Fitting an antibody to a Penicillium acyl-CoA dehydrogenase

This site asks a binder to meet several kinds of chemistry at once. Acidic and basic side chains lie near aromatic rings and a proline- and glycine-containing loop, so charges and polar groups need partners while nonpolar surfaces need a close fit. The target is an acyl-CoA dehydrogenase from Penicillium, possibly just one domain of it, and the binder is an antibody Fv. All structures and binding effects here come from computation, not experiment.

Target sequence: MAISPHASYSLEDVASHNQENSLWVIIDDKIFDLTSYLDDHPGGKKVLLSVGGQDATKKYHKYHRPAIMHKYGNDLCIGTLRRDSKPGKGLQKLFSSIFHR

Starting antibody: VH: EVQLQESGPSLVKPSQTLSLTCSVTGDTSKVPALSWIRKFPGNKLEYMGYIDLFGFTYYHPSLKSRISITRDTSKNQHYLQLSSVTTEDTATYYCANINRGYWGEGTLVTVSA VL: DIVLTQSPATLSVTPGDSVSLSCRASQSIDNYLHWYQQKSHESPRLLIKYASKLMSGIPSRFSGSGSGTDFTLSINSVETEDFGMYFCQQSDDLPLTFGGGTKLEIK

This is the structural model for those sequences.
Amino acid sequence: MAISPHASYSLEDVASHNQENSLWVIIDDKIFDLTSYLDDHPGGKKVLLSVGGQDATKKYHKYHRPAIMHKYGNDLCIGTLRRDSKPGKGLQKLFSSIFHR
Amino acid sequence: EVQLQESGPSLVKPSQTLSLTCSVTGDTSKVPALSWIRKFPGNKLEYMGYIDLFGFTYYHPSLKSRISITRDTSKNQHYLQLSSVTTEDTATYYCANINRGYWGEGTLVTVSA
Amino acid sequence: DIVLTQSPATLSVTPGDSVSLSCRASQSIDNYLHWYQQKSHESPRLLIKYASKLMSGIPSRFSGSGSGTDFTLSINSVETEDFGMYFCQQSDDLPLTFGGGTKLEIK
Repeated sequence: MAISPHASYSLEDVASHNQENSLWVIIDDKIFDLTSYLDDHPGGKKVLLSVGGQDATKKYHKYHRPAIMHKYGNDLCIGTLRRDSKPGKGLQKLFSSIFHR
Repeated sequence: EVQLQESGPSLVKPSQTLSLTCSVTGDTSKVPALSWIRKFPGNKLEYMGYIDLFGFTYYHPSLKSRISITRDTSKNQHYLQLSSVTTEDTATYYCANINRGYWGEGTLVTVSA
Repeated sequence: DIVLTQSPATLSVTPGDSVSLSCRASQSIDNYLHWYQQKSHESPRLLIKYASKLMSGIPSRFSGSGSGTDFTLSINSVETEDFGMYFCQQSDDLPLTFGGGTKLEIK
């Protein structure tokens, strides 16, 4: 049973989901559970594992427009990012360097 | 069940752009990402590139200046463009979800004057 | 690029023989090695994923083994429909690469 798309998660909630058996990423404040997609990624598992539990929003927009996400990507959305802490502006810099290559 | 089918011209002249469409029918949720692979005369397979669930593309370094992989998810179609072709681009072209083993039938593209 | 070297290039056998096809990687790829069969005028057919996971619908006479750099596809008691090309493919690093293939032909 899929988790409701209206669920709200903190950065700390998402960060722990960085393993093969539970892999989440953040794009545009939406949280995607990619666990079932991991074996479907054509570039191999390692590419996705390297950004598990992280915010990939900046890299996503640098290389792709939102309109090109496959329509089934929405089926993997499990909720939204809750920003209940004030300063998080710099967290995305660390994550984007992994996708830079 | 899912079906992939390549379509496009079978003959392309040198220096032109090769353009192919991959149509996905049936259970399209089984193809959240798509790869293009070609098979040269002599049975050599080359992985050309992919577009993933998020729209990130990867291109083989030898093709990077000439290749474009795109899609229209509302039509369940993916597109391959390869510019400035030569006779060395003559091959059978496949679209595939390589991870699940779903391949199209392949389409032979001959590059000849 | 990770080079996959398949041997032998051609393997001539009589139906009923048991055979092994080799794929050697130029660096460790853990178990990220997959096997395909391709017959004339057909698309590649995925047989084995992750070195040893037999795909649904593939006969149990096919099996895979190995890890790291040395991998083997085995066919126990070859049947006439098994003749054709066999390719290994790695998914450990980009670009994804295929081996040069082994042709399994009737003796």

H: and L: mark the antibody's heavy and light chains, and residues without a prefix belong to the target. Numbering runs sequentially along each chain. Each design is compared with the parent sequence, meaning the best so far.

Problem 1. In CDR-H1, H:Lys30 makes no steady target contact, while H:Ala33 rests against Tyr37 and Pro42. What follows from asparagine in place of H:Lys30 and serine in place of H:Ala33?

Solution. Predicted affinity increases, and this design becomes the parent sequence. H:Ser33 hydrogen-bonds to Tyr37 and still meets Pro42, while H:Asn30 finds no steady partner. Elsewhere, L:Lys49 gains a salt bridge to Asp39. The small hydroxyl is a plausible cause, though the edits are not tested separately here.

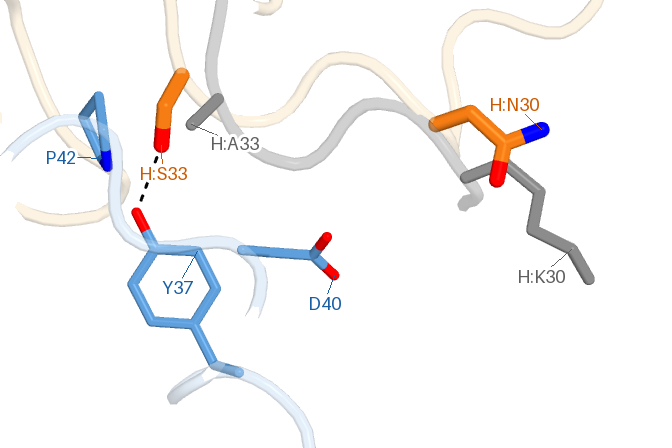
Serine in place of H:Ala33 and asparagine in place of H:Lys30, with Tyr37, Asp40 and Pro42; in close-ups, old side chains are gray, new ones orange and target residues blue. Throughout, dashed lines are the polar contacts of just the one model drawn; some don't hold up in repeat predictions, and the text doesn't count them.

Problem 2. H:Asn99 in CDR-H3 hydrogen-bonds to the backbone of Asp39 and His41 and touches Asp40. L:Leu94 in CDR-L3 lies against Gly43. What happens with aspartate in place of H:Asn99 and methionine in place of L:Leu94?

Solution. Predicted affinity decreases sharply. L:Met94 still meets Gly43, but H:Asp99 touches Asp40 without making the backbone hydrogen bonds. Trading an amide donor for a negative charge beside acidic residues is probably costly, although methionine may contribute.

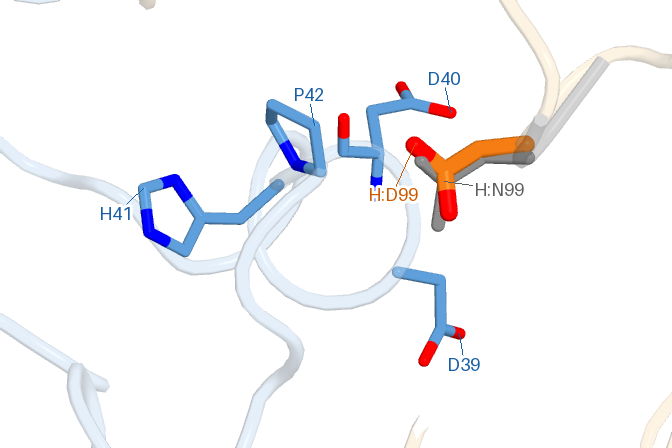
Aspartate in place of H:Asn99, with Asp39, Asp40, His41 and Pro42.

Problem 3. H:Ser29 in CDR-H1 only grazes Tyr72, and H:Arg100 in CDR-H3 forms a salt bridge with Asp40. What is the effect of isoleucine in place of H:Ser29 and lysine in place of H:Arg100?

Solution. Predicted affinity increases, and both edits are carried forward. H:Ile29 packs against Tyr72, while H:Lys100 keeps the salt bridge and also lies against Asp40. Better cover for the aromatic ring, with the charge pair preserved, may explain the gain.

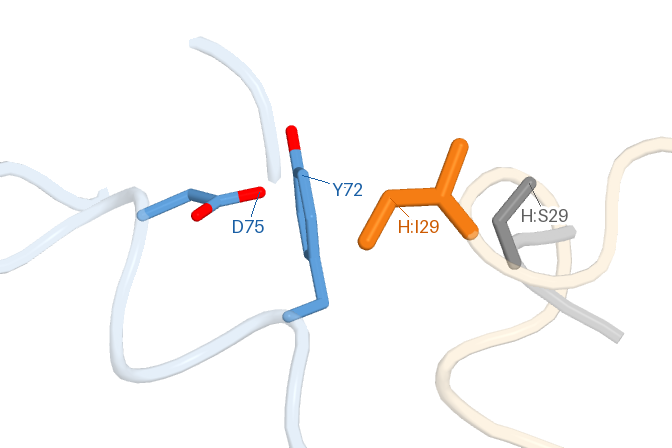
Isoleucine in place of H:Ser29, with Tyr72 and Asp75.

Problem 4. H:Gly55 in CDR-H2 brushes the loop from Arg65 to Ile68. L:Tyr50 in CDR-L2 hydrogen-bonds to Asp39 and contacts Lys45. How does a design fare with phenylalanine in place of H:Gly55 and asparagine in place of L:Tyr50?

Solution. There is a large decrease in predicted affinity. H:Phe55 reaches His64 and Ile68, but L:Asn50 has no steady contact, and H:Ser33 loses its bond to Tyr37. Asparagine may be too short, or the new ring may disturb its loop.

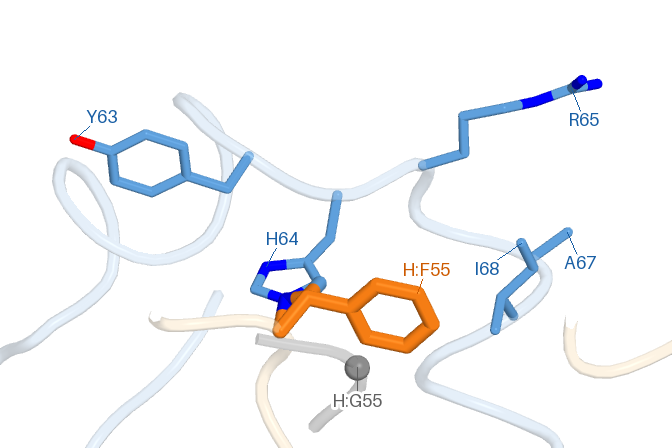
Phenylalanine in place of H:Gly55, with Tyr63, His64, Arg65, Ala67 and Ile68.

Problem 5. H:Ser33 hydrogen-bonds to Tyr37 and touches Pro42. What does glycine in place of H:Ser33 do?

Solution. Predicted affinity decreases. Glycine holds neither contact, and some CDR-H2 contacts with Arg65 and Pro66 also disappear. This lone edit supports a role for the serine side chain, though extra backbone flexibility could also matter.

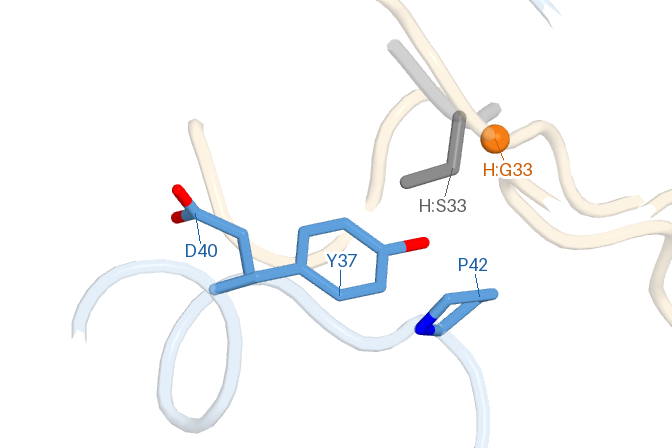
Glycine in place of H:Ser33, with Tyr37, Asp40 and Pro42.

Problem 6. H:Val31 in CDR-H1 makes a backbone hydrogen bond to His70. What comes of leucine in place of H:Val31?

Solution. Predicted affinity is essentially unchanged, and the parent sequence stays. Leucine only skims His70, without the hydrogen bond, which suggests that this bond contributes little.

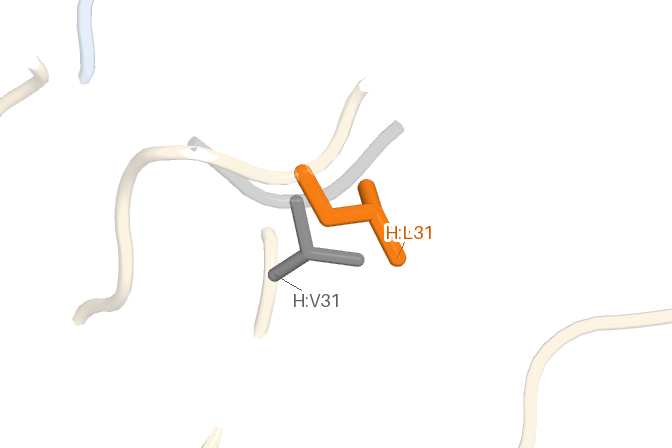
Leucine in place of H:Val31, with no target residue near enough to be drawn.

Problem 7. H:Tyr50 in CDR-H2 covers His41, Pro42 and Gly43, while L:Leu96 in CDR-L3 lightly touches Pro42 and Gly43. What happens with isoleucine in place of H:Tyr50 and arginine in place of L:Leu96?

Solution. Predicted affinity decreases steeply. The modelled complex is too uncertain for new contacts to be assigned. Losing a flat ring against this loop, or adding a bulky charge beside it, could be responsible.

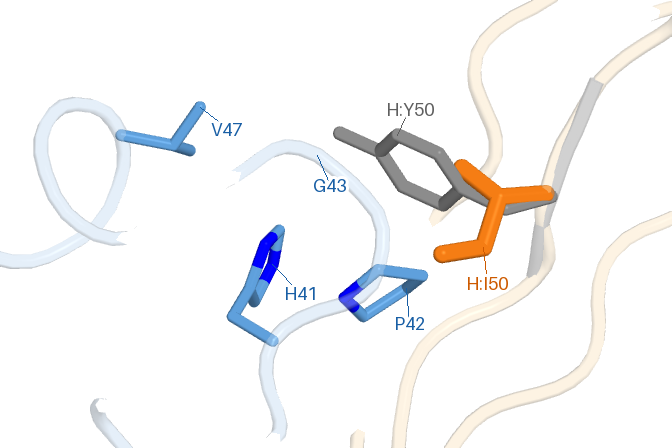
Isoleucine in place of H:Tyr50, overlaid on the parent's pose, with His41, Pro42, Gly43 and Val47.

Problem 8. L:Leu94 lies against Gly43. How does the interface respond to tyrosine in place of L:Leu94?

Solution. A large decrease in predicted affinity follows. Tyrosine still meets Gly43, but heavy-chain contacts with Arg65, Pro66 and His70 are lost. The local contact does not explain this, though the ring may nudge the whole antibody.

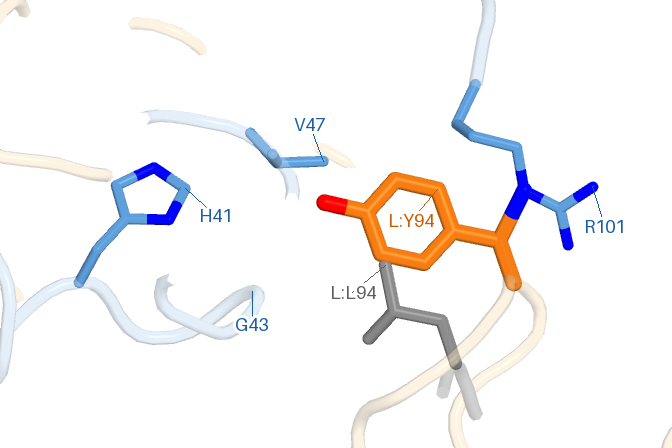
Tyrosine in place of L:Leu94, with His41, Gly43, Val47 and Arg101.

Problem 9. H:Leu53 in CDR-H2 nestles among Tyr37, His70, Tyr72 and Gly73, and its backbone hydrogen-bonds to Tyr37 and His70. What results from phenylalanine in place of H:Leu53?

Solution. Predicted affinity decreases greatly. The pose shifts, and phenylalanine reaches Leu76 but loses His70, including the backbone bond. H:Ile29 also leaves Tyr72. The pocket appears to suit leucine's particular shape.

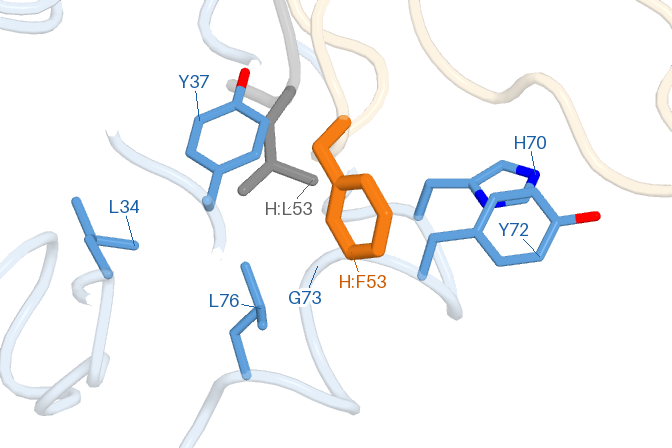
Phenylalanine in place of H:Leu53, with Leu34, Tyr37, His70, Tyr72, Gly73 and Leu76.

Problem 10. H:Tyr50 covers His41 through Gly43, and L:Ser91 in CDR-L3 grazes Gly43 and Gly44. What follows from isoleucine in place of H:Tyr50 and alanine in place of L:Ser91?

Solution. Predicted affinity decreases sharply, and no reliable pose emerges. Designs 7 and 10 share the heavy-chain edit, so loss of the tyrosine is the likeliest cause, although it is never tested alone.

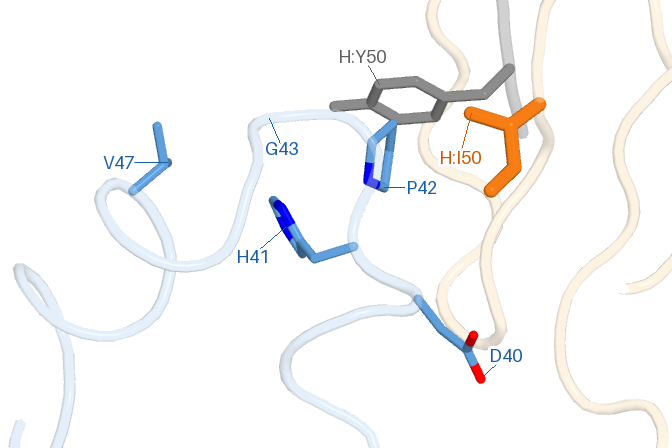
Isoleucine in place of H:Tyr50, with Asp40, His41, Pro42, Gly43 and Val47.

Problem 11. H:Ile29 contacts Tyr72, and H:Pro32 in CDR-H1 sits against Tyr37, His70 and Tyr72. What is the effect of lysine in place of H:Ile29 and tyrosine in place of H:Pro32?

Solution. This design shows a decrease in predicted affinity. H:Tyr32 keeps proline's partners and adds a hydrogen bond to Asp40, but H:Lys29 has no steady contact. Lost nonpolar packing, or a loop no longer stiffened by proline, may outweigh the new bond.

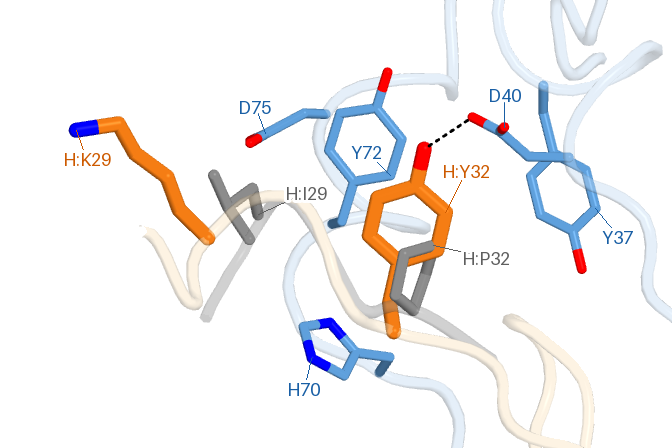
Tyrosine in place of H:Pro32 and lysine in place of H:Ile29, with Tyr37, Asp40, His70, Tyr72 and Asp75.

Problem 12. H:Thr57 in CDR-H2 rests on Pro66. What does aspartate in place of H:Thr57 do?

Solution. Predicted affinity decreases. Aspartate gains a salt bridge with Arg65 and a backbone hydrogen bond to Tyr63, but leaves Pro66, while H:Phe54 and H:Phe56 lose their contacts with Arg65. The charge pair apparently fails to repay what it displaces.

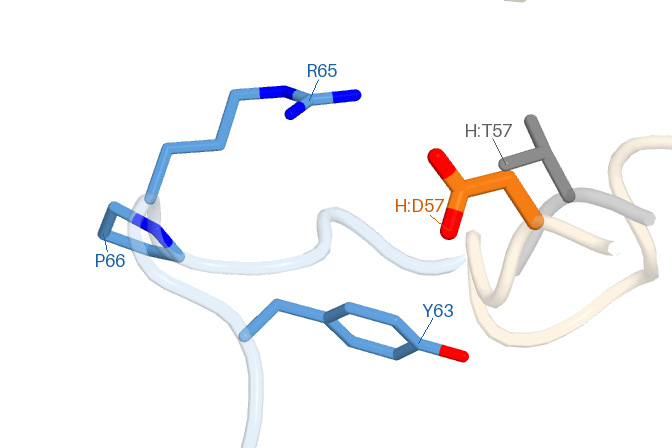
Aspartate in place of H:Thr57, with Tyr63, Arg65 and Pro66.

Problem 13. H:Pro32 meets Tyr37, His70 and Tyr72, while L:Tyr50 hydrogen-bonds to Asp39 and touches Lys45. What happens with phenylalanine in place of H:Pro32 and glutamate in place of L:Tyr50?

Solution. The decrease in predicted affinity is large. H:Phe32 retains the same neighbors. L:Glu50 forms a salt bridge with Lys45 but brings its negative charge close to Asp39. Repulsion replacing a hydrogen bond is a likely cost, and losing proline may add to it.

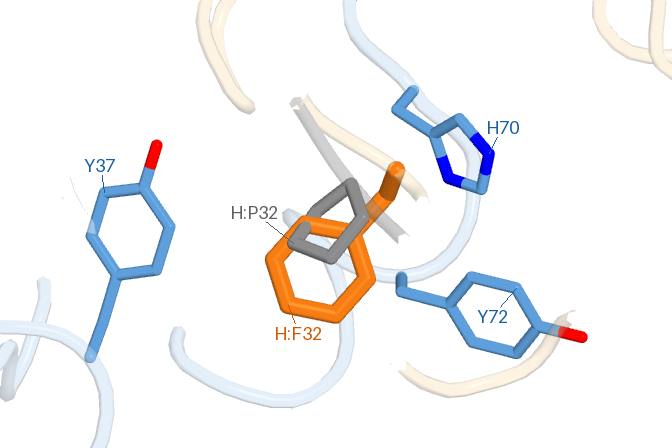
Phenylalanine in place of H:Pro32, with Tyr37, His70 and Tyr72.

Problem 14. H:Thr57 rests on Pro66. What comes of valine in place of H:Thr57?

Solution. Predicted affinity increases, making this design the parent sequence. Valine keeps the Pro66 contact, and L:Tyr32 gains a distant hydrogen bond to Glu20. Valine resembles threonine with a methyl replacing the hydroxyl, which probably suits the nonpolar proline ring better than either threonine or aspartate does.

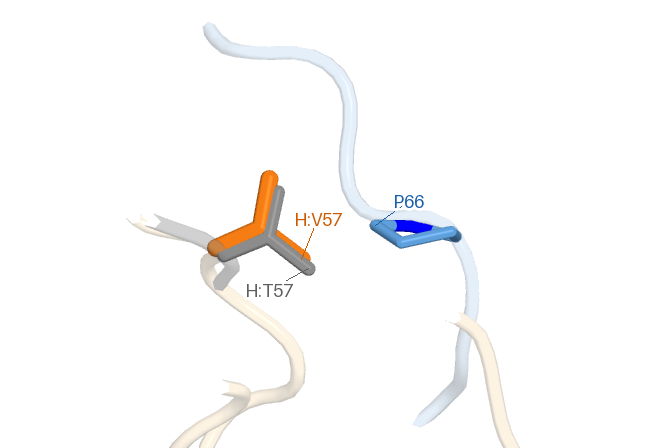
Valine in place of H:Thr57, with Pro66.

Problem 15. H:Leu53 sits among Tyr37, His70, Tyr72 and Gly73, and H:Phe56 in CDR-H2 contacts Tyr60, Tyr63 and Arg65. How does a design fare with isoleucine in place of H:Leu53 and leucine in place of H:Phe56?

Solution. Predicted affinity decreases greatly. H:Ile53 reaches Leu76 but loses Gly73 and His70, including the backbone bond to His70. H:Leu56 keeps Tyr63 and meets Phe99 but gives up Tyr60 and Arg65. Both edits stay nonpolar, so shape probably matters, though their effects cannot be separated.

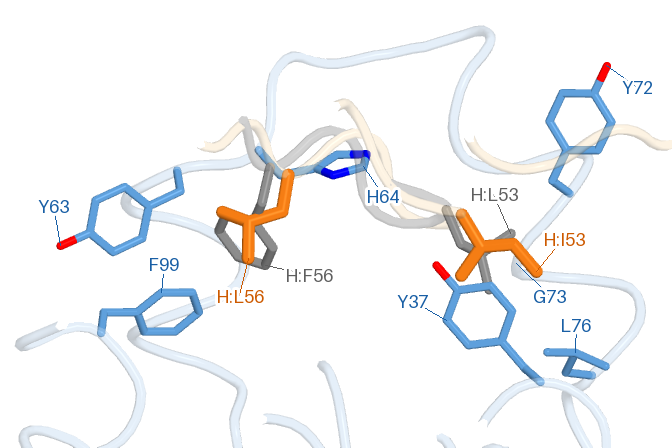
Isoleucine in place of H:Leu53 and leucine in place of H:Phe56, with Tyr37, Tyr63, His64, Tyr72, Gly73, Leu76 and Phe99.

Design 14 is the best overall, with a confidently modelled interface and far higher predicted affinity than the start. It carries H:Ile29, H:Asn30, H:Ser33, H:Val57 and H:Lys100.

Final antibody: VH: EVQLQESGPSLVKPSQTLSLTCSVTGDTINVPSLSWIRKFPGNKLEYMGYIDLFGFVYYHPSLKSRISITRDTSKNQHYLQLSSVTTEDTATYYCANINKGYWGEGTLVTVSA VL: DIVLTQSPATLSVTPGDSVSLSCRASQSIDNYLHWYQQKSHESPRLLIKYASKLMSGIPSRFSGSGSGTDFTLSINSVETEDFGMYFCQQSDDLPLTFGGGTKLEIK

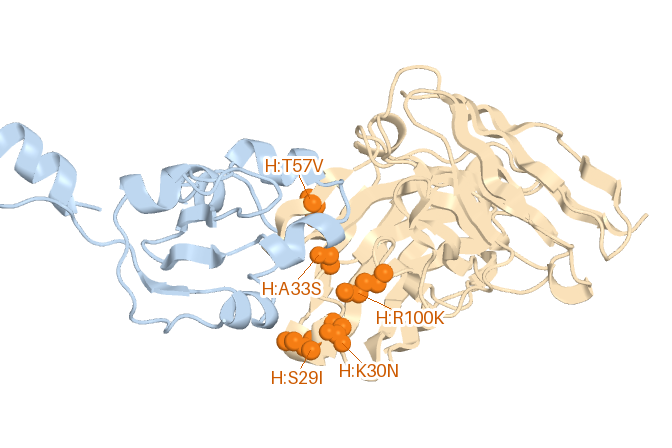
The final complex, with the target pale blue, the binder pale orange and side chains that differ from the start as orange spheres.

For this target, the predictions favor a closely fitted nonpolar core: H:Leu53 and H:Pro32 against Tyr37, His70 and Tyr72, H:Ile29 on Tyr72, and H:Val57 on Pro66. They favor keeping the rings of H:Phe54 and H:Phe56 near Tyr60, with H:Tyr50 over His41 to Gly43 and L:Leu94 beside Gly43. Tyr37 suits a small hydroxyl at H:33. The acidic Asp39 and Asp40 patch suits the donors H:Asn99 and L:Tyr50 and the positive charges of H:Lys100 and L:Lys49, while L:Asp92 pairs with Lys46. The predictions argue against negative charge near that patch, new rings at H:53 or L:94, and salt bridges that displace existing packing.